Recognition of an HU family DNA-binding protein by a helical minibinder

The target, an HU family DNA-binding protein, had the sequence: MAAVVTRDVLAKQLADRAEITMSAARDEVSWFFDTIASSLEKGDEVRIHGFGAFKTSQRAARIGRNPRTGEQVKVPARRVVRFSASTTLSSALKSSRGGRAKR

The starting minibinder, 91 residues long, had the sequence: GATDLIISILEFLVKLRKRLDKFPNPEEAKKEAKSAAKSFVADLIKKNGGDDDDADDDAKAMIFLLFKIALSFIGGSEDDEEEFAAELASQ

In silico complex, binder last:
């Protein structure tokens, strides 16, 4: 069963390692991710060596259909965030791909 | 792994906050933030081999990210961010 890593999981590890309160650790984690988010909102790329890069891109406006009614709807242009894993992270994932059992 | 890398960055920020709280002058705190960010990123890239084609771009982007976070500690402005971005681009 896959574990879920949340901000509180990170905050707990930080609190233990830096010997600070859980409250202080939550604040530091929040400031880190809030700064990433605000940087992306401004259109800046965020790069973290050994981990990956976050970018924004534009999806064009298009015409879609409401699946319930069939009516045409405009889907407006929107910005999306993309993540690209670093070579280090991608290599770690490739090394584990051959481990699945077969019938 | 990746979790350990993120925790190391967060731990650096905790230590940086404590150091910057000791500076009475905001301009000296900004200088310290820049120097500390540059040193941390240099060490992090060195420990990870340092030969990646993206290493220089990663370094500048990371230094800038860490400085932006540090500015929130000491009450800096977007002018401070822009000035430092120009400084990094001139390297």
């Amino acid at each position: 069963m896959a574990a879920v890593v949340t901000r509180d999981v990170l905050a707990k590890q930080l609190a233990d390692r830096a010997e600070i309160t859980m409250s202080a650790a939550r604040d530091e984690v929040s400031w880190f991710f809030d700064t990433i988010a605000s940087s992306l909102e401004k259109g800046d790329e965020v790069r973290i060596h050994g981990f990956g890069a976050f970018k924004t891109s534009q999806r064009a406006a298009r015409i879609g259909r409401n699946p319930r009614t069939g009516e045409q709807v405009k889907v407006p242009a929107r910005r999306v965030v993309r993540f690209s894993a670093s070579t280090t992270l991608s290599s770690a994932l490739k090394s584990s791909r051959g481990g699945r059992a077969k019938r | 792994g990746a979790t350990d890398l993120i925790i190391s960055i967060l731990e650096f920020l905790v230590k940086l906050r404590k150091r910057l709280d000791k500076f009475p002058n905001p301009e000296e705190a900004k200088k310290e933030a820049k120097s500390a960010a540059k040193s941390f990123v240099a060490d992090l890239i060195k420990k990870n081999g340092g030969d990646d084609d993206d290493a220089d771009d990663d370094a500048k982007a990371m230094i800038f990210l860490l400085f932006k976070i540090a500015l929130s500690f000491i009450g800096g402005s977007e002018d401070d961010e822009e000035e430092f971005a120009a400084e990094l681009a001139s390297q």

The site combined a nonpolar patch, including target L14, V29, F32, I36, I48 and F51, with polar and charged residues such as target R17, E28, K42, D44, R47 and H49. Binder helix 1 laid L5, I6, I7, I9, L10 and V14 across the patch, while its D4, S8 and E11 engaged target R17. Binder helix 2 reached the loop bearing target H49, helix 3 ran from target R47 to W31, and helix 4 formed salt bridges with target K42.

All structures and effects reported here are a model's predictions, plausible but untested by experiment. Each trial altered the best design then available, called the parent sequence, and all mutations were in the binder.

Trial 1. I7R/R17K/D54M/I69M altered helices 1 and 3. Binder I7 had rested on target L10, Q13 and R17, and I69 on target F32 and T35. Binder R17 had paired with target E28 and lain against W31, while D54 had paired with target R47. The mutations greatly weakened predicted affinity, and the binder could not be placed reliably. An arginine between a leucine and an arginine of the target may have been unfavorable, but its effect was not isolated.

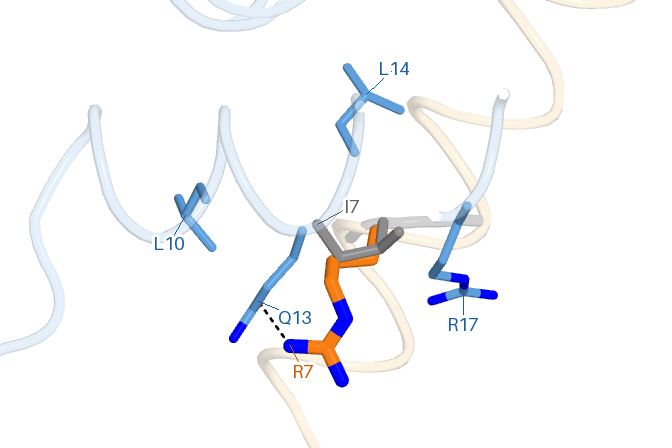
I7R beside target L10, Q13, L14 and R17, with the old side chain in gray, the new one in orange and target residues in blue. These views use one predicted model apiece and draw its polar contacts as dashes; some don't hold up in repeat predictions, and the text doesn't count them.

Trial 2. I7A/D54P changed the isoleucine lying on target L10, Q13 and R17 and the aspartate paired with target R47. In terms of predicted binding, this was a step backward from the parent sequence. A7 reached only target R17, P54 made no lasting contact, and binder D58 let go of target H49. Reduced nonpolar contact, the missing salt bridge and a proline in helix 3 could each have contributed.

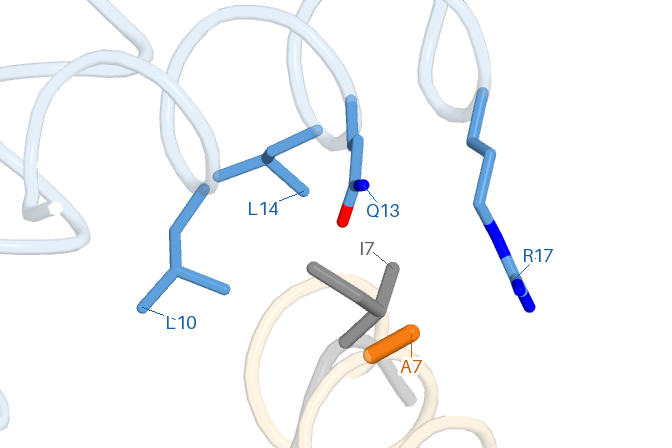
I7A with target L10, Q13, L14 and R17.

Trial 3. Consider L5E/I45V, which replaced a helix 1 leucine resting on target G50 and F51 and a helix 2 isoleucine resting on target H49. Relative to the parent sequence, computed affinity was lowered. V45 still met target H49, but E5 only grazed target H49 and G50 and had left F51. Binder D4 and D58 also lost their bonds to target R17 and H49, respectively. A carboxylate was probably a poor substitute for leucine beside an aromatic ring.

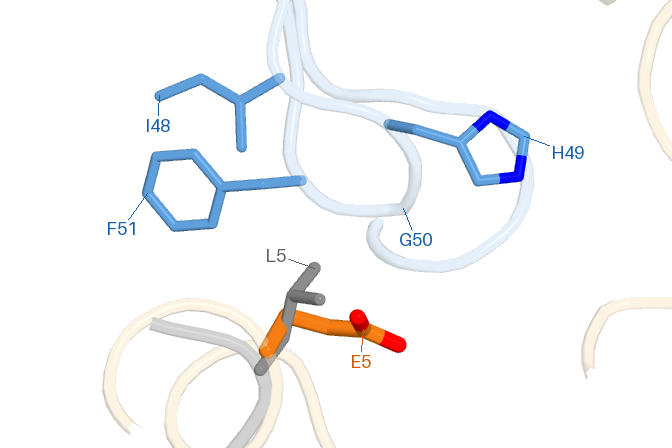
L5E with target I48, H49, G50 and F51.

Trial 4. I45H/D54I exchanged the isoleucine against target H49 and the aspartate bridging to target R47. According to the prediction, the pair made the binder worse at holding the target. H45 scarcely reached target H49, and I54 settled against that histidine while binder D58 lost its grip on it. The new nonpolar contact apparently did not repay the lost packing and charge pairing.

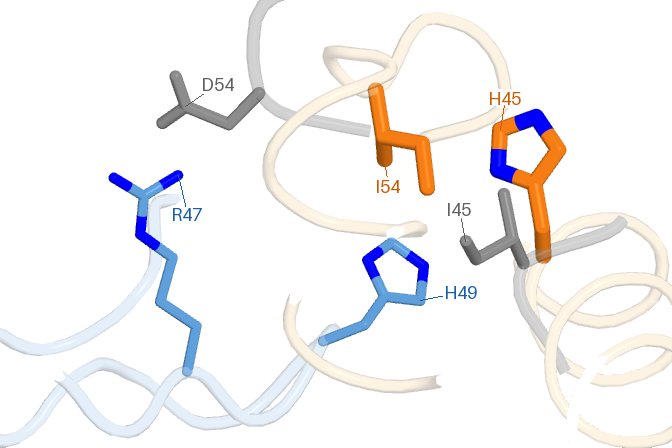
I45H/D54I with target R47 and H49.

Trial 5. R17I/K18R changed neighbors in helix 1. Binder R17 had formed a salt bridge with target E28 and lain against W31, whereas K18 had only brushed target A18 and I20. Owing to these mutations, the modelled interaction was undermined. I17 retained just a glancing contact with target E28, R18 remained marginal, and binder I9 slipped from target F32. Loss of the arginine at position 17 was the likelier cause, since isoleucine has neither its charge nor its reach.

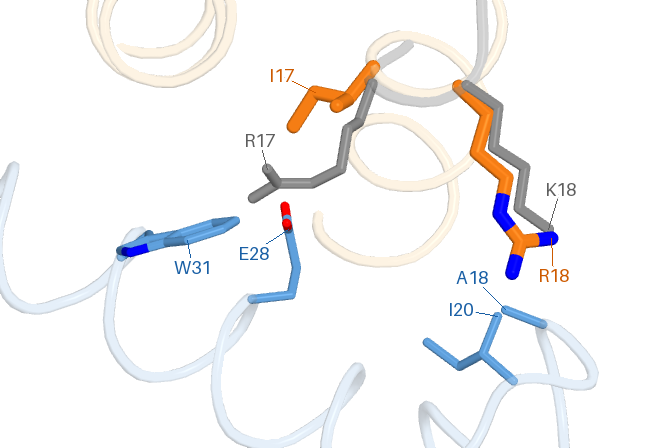
R17I/K18R with target A18, I20, E28 and W31.

Trial 6. I45F/D52E/L65I/I69Q spanned helix 2, the following loop and helix 3. I45 had contacted target H49, which D52 had only skimmed; L65 had rested on target I36, and I69 on target F32 and T35. The combination weakened predicted affinity for the target. F45 stayed on target H49 and E52 had no stable partner. I65 and Q69 both shifted to target W31, the glutamine forming a hydrogen bond, while binder R17 left that ring. Helix 3 may have lost more by uncovering target F32 and I36 than it gained at the tryptophan.

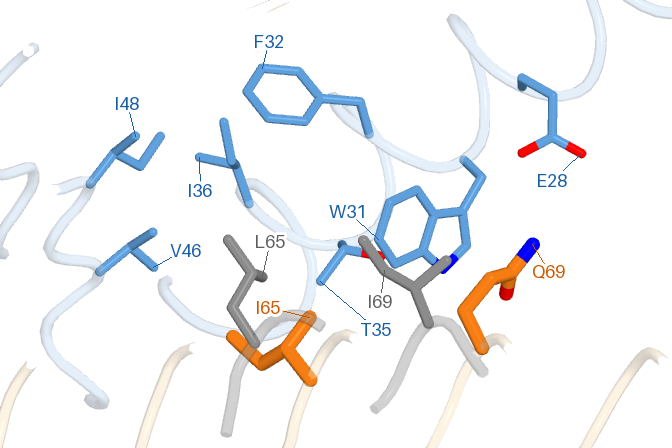
L65I/I69Q with target E28, W31, F32, T35, I36, V46 and I48.

Trial 7. E11Q/A61W neutralized a glutamate paired with target R17 and enlarged a helix 3 alanine lying against target R47. In terms of computed binding, it was neither a gain nor a loss, and the parent sequence was kept. Q11 lay along target R17 without a salt bridge, and W61 spread over target D44, E45 and R47. Either both changes mattered little or their effects cancelled.

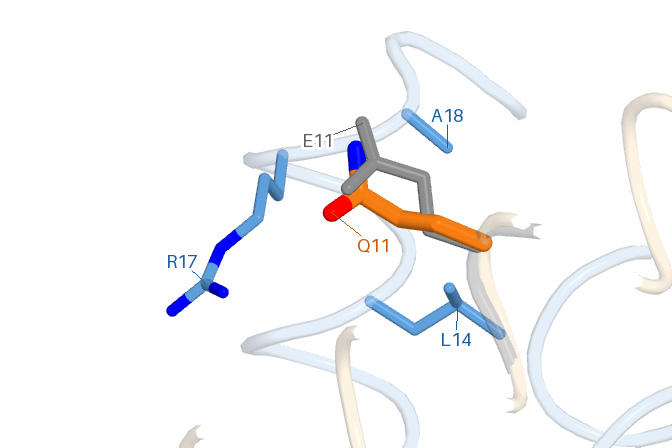
E11Q with target L14, R17 and A18.

Trial 8. Consider D4S/I9Y/L44V/F73P. D4 had paired with target R17, I9 had rested on target F32, L44 had grazed target H49, and F73 had met target W31. Expected affinity was neither appreciably raised nor lowered. S4 gave up the salt bridge, while Y9 moved to target I48 and hydrogen-bonded to the backbone of H49. V44 and P73 made much the same contacts as their predecessors. Gains elsewhere, such as binder A2 on target L89, may have balanced losses such as binder L5 on target F51.

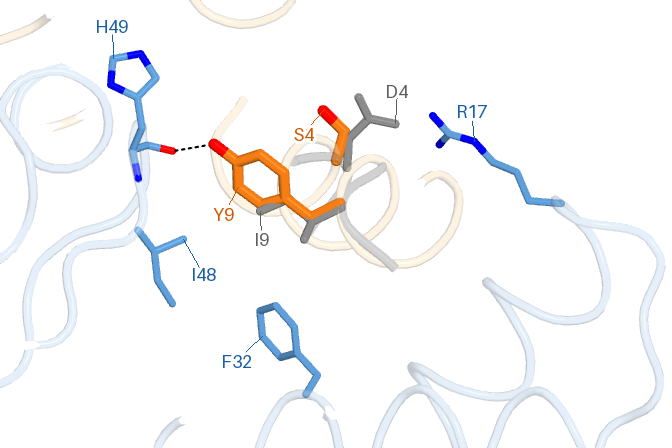
I9Y/D4S with target R17, F32, I48 and H49.

Trial 9. S8I/D57E replaced a serine hydrogen-bonded to target R17 and a helix 3 aspartate at the fringe of target R47. According to the prediction, the binder became no better or worse at holding the target. I8 and E57 made only faint contact with those respective arginines. Binder D4 lost its salt bridge to target R17, but E11 packed against that residue, which suggested that the arginine could be held in more than one way.

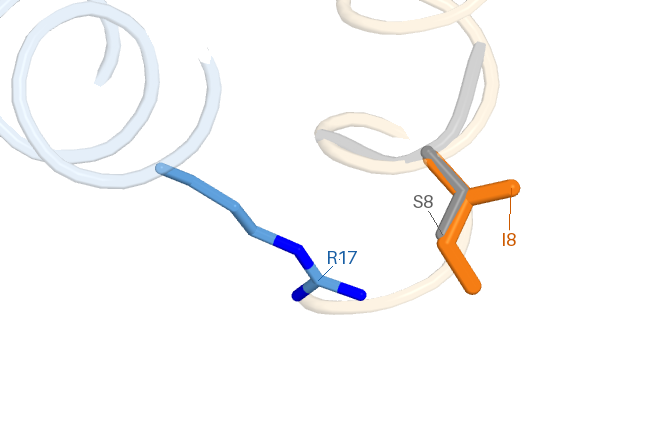
S8I with target R17.

Trial 10. L5V/L10V/D58E/L65I altered three leucines and an aspartate. Binder L5 had covered target G50 and F51, binder L10 had nestled among target L14, V29 and F32, and L65 had met target I36. D58 had engaged target R47 and H49. With these mutations the predicted interaction was severely undermined, and no dependable arrangement of the complex emerged. Valine and isoleucine branch close to the backbone and favor helices less than leucine, so both fit and fold may have suffered.

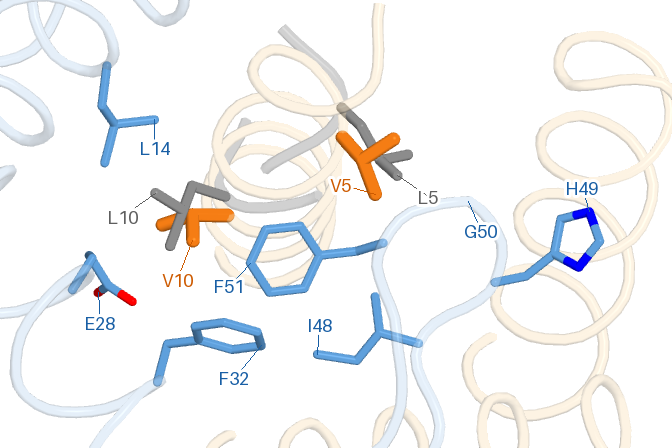
L10V/L5V with target L14, E28, F32, I48, H49, G50 and F51.

Trial 11. E11Y/K18Y/I45F/F73L affected the first three helices. E11 had paired with target R17, K18 had brushed target A18 and I20, I45 had met target H49, and F73 had met target W31. This set weakened the computed affinity. Y11 lay on target R17 and A18, Y18 found no consistent partner, and F45 and L73 kept the earlier contacts. Target R17 lost its polar bonds to binder positions 4, 8 and 11 together, which was perhaps costlier than the partial losses tolerated earlier. The bulk of F45 may also have mattered, as binder M62 left target H49.

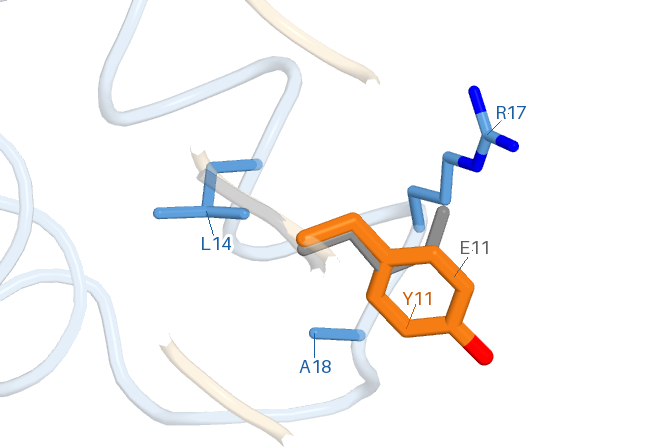
E11Y with target L14, R17 and A18.

Trial 12. I7L/S8V/L10R/E78K changed helices 1 and 4. Binder I7 had lain on target L10, Q13 and R17, and S8 had bonded to that arginine. Binder L10 had sat among target L14, V29 and F32, and E78 had paired with target K42. In terms of predicted binding, this was a long step backward. The model gave no trustworthy placement from which to read contacts. A charge directed into the nonpolar patch and a lysine facing target K42 were both plausible causes.

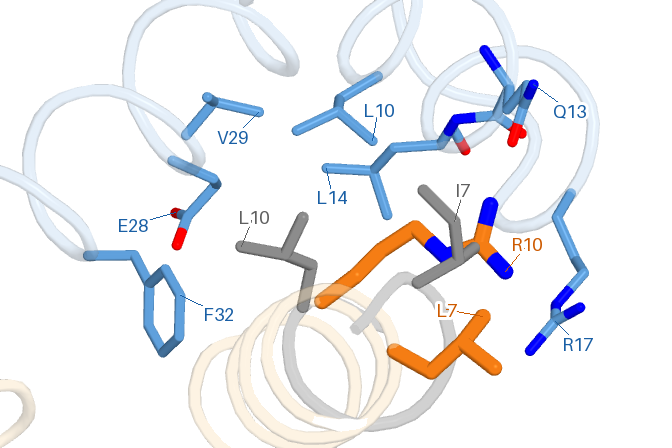
I7L/L10R, with the variant laid onto the pose of the parent sequence, beside target L10, Q13, L14, R17, E28, V29 and F32.

Trial 13. Consider E11Q/A55D, which altered the glutamate paired with target R17 and a helix 3 alanine just within reach of target H49. Modelled affinity stayed near that of the parent sequence. Q11 again lay along target R17, D55 remained peripheral, and binder D58 lost its contacts with target H49. Together with trial 7, this implied that the charge at position 11 was dispensable while the other partners of target R17 remained.

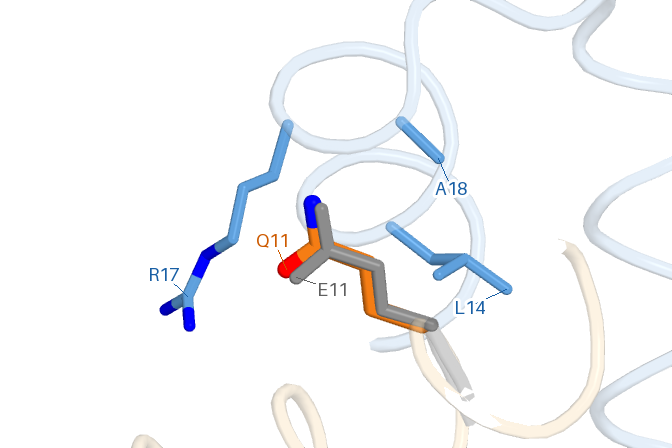
E11Q with target L14, R17 and A18.

Trial 14. L5F/L10I/D57A/D58R replaced the leucine on target G50 and F51 and the leucine among target L14, V29 and F32. It also removed D57, which had grazed target R47, and D58, which had bonded to target R47 and H49. According to the prediction, the binder became far worse at holding the target, and its position could not be assigned with confidence. R58 may have repelled target R47, and the reshaped nonpolar side chains may have fitted poorly. The starting design remained the parent sequence.

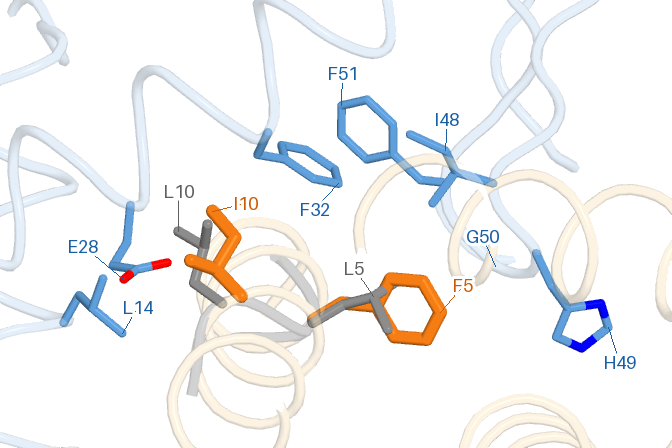
L10I/L5F with target L14, E28, F32, I48, H49, G50 and F51.

Trial 15. L44F/D51S changed a helix 2 leucine that had scarcely reached target H49 and a loop aspartate with no regular target contact. Owing to this pair, the predicted interaction was reinforced, and the variant became the parent sequence. F44 packed against target H49, binder I6 gained contact with target I48, and S51 stayed unengaged. An aromatic ring meeting the histidine was the likelier explanation, although an indirect effect of D51S could not be excluded.

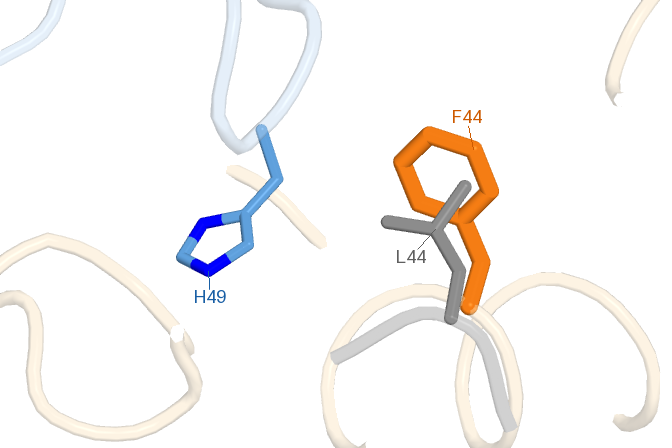
L44F with target H49.

Trial 16. I7L/A37S/D54E/D57E was made in the new parent sequence. I7 had rested on target L10, Q13 and R17, and A37 in helix 2 had lacked a target partner. D54 had paired with target R47, which D57 only skimmed. The mutations left expected affinity essentially as it was and were not carried forward. L7 met target Q13, L14 and R17, S37 remained unengaged, and the salt bridge to target R47 passed from position 54 to E57. Similar chemistry seemed to serve equally well in a slightly different place.

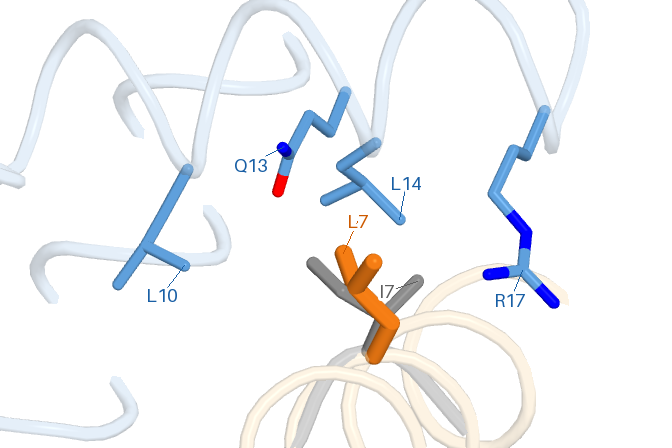
I7L with target L10, Q13, L14 and R17.

Trial 17. S8D/D21L/I69V/F73Y altered helices 1 and 3. In this parent sequence S8 had only brushed target R17, D21 had no stable target contact, I69 had lain on target F32 and T35, and F73 had grazed target E28 and W31. In terms of predicted binding, the variant was an improvement, and it was retained. D8 formed a salt bridge with target R17 as binder D4 lost its own. Y73 packed against target E28 and W31 and hydrogen-bonded to the glutamate. V69 kept the isoleucine's contacts, L21 remained unengaged, and binder L65 traded target T35 for F32. The tyrosine hydroxyl and the new carboxylate were plausible contributors, though neither was tested alone.

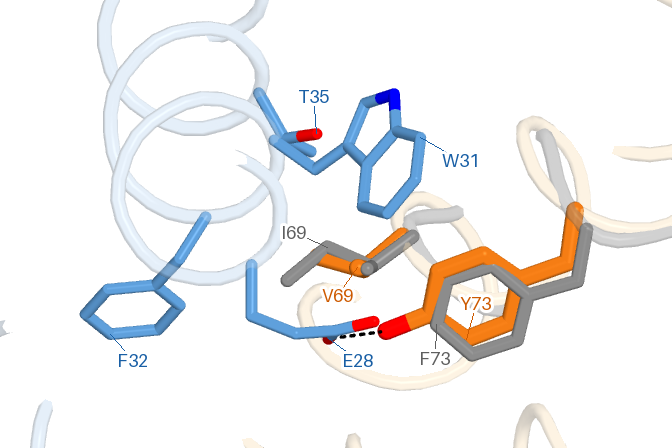
I69V/F73Y with target E28, W31, F32 and T35.

The best design overall carried S8D/D21L/L44F/D51S/I69V/F73Y, from trials 15 and 17. It was predicted to bind far better than the starting design, and its interface was modelled with confidence. Its sequence was: GATDLIIDILEFLVKLRKRLLKFPNPEEAKKEAKSAAKSFVADFIKKNGGSDDDADDDAKAMIFLLFKVALSYIGGSEDDEEEFAAELASQ

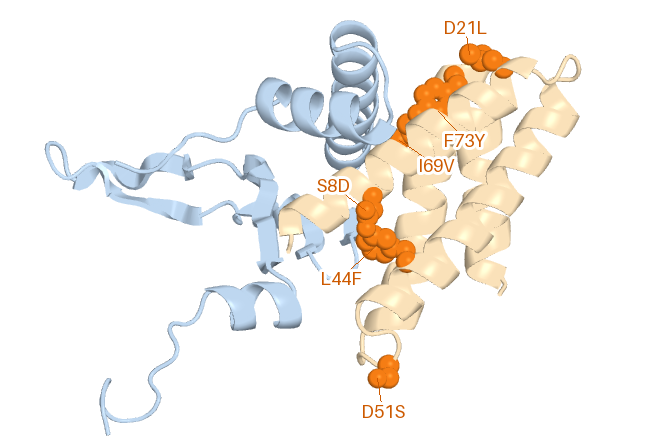
The whole final complex, with the target in pale blue, the binder in pale orange and side chains that differ from the start as orange spheres.

The predictions favored a binder that covered the target's nonpolar patch with well-fitted hydrophobic side chains. Binder L5, I6, I7, I9, L10, L13 and V14 did this from helix 1, and M62, L65 and V69 from helix 3. Position 7 accepted isoleucine or leucine, and position 69 isoleucine or valine. Leucine was the safest choice at binder position 10, since every variant that replaced it fared far worse, although always with other mutations present.

Around that core, the predictions favored complementary charges: acidic residues at binder positions 8 and 11 for target R17, at 58 and nearby for target R47, and at 78 and 81 for target K42, with binder R17 facing target E28 and K68 facing target D44. Individual salt bridges to target R17 and R47 could move between neighboring positions. The improved designs also placed aromatic rings where contact had been slight, with F44 joining I45 against target H49 and Y73 meeting target E28 and W31.

The changes to avoid, all inferred from combined mutations, were charged or polar residues at binder positions 5, 7, 10 and 69, alanine at 7, replacement of binder R17, I45, D58 or L65, like charges facing target K42 or R47, and removal of all the polar partners of target R17 at once.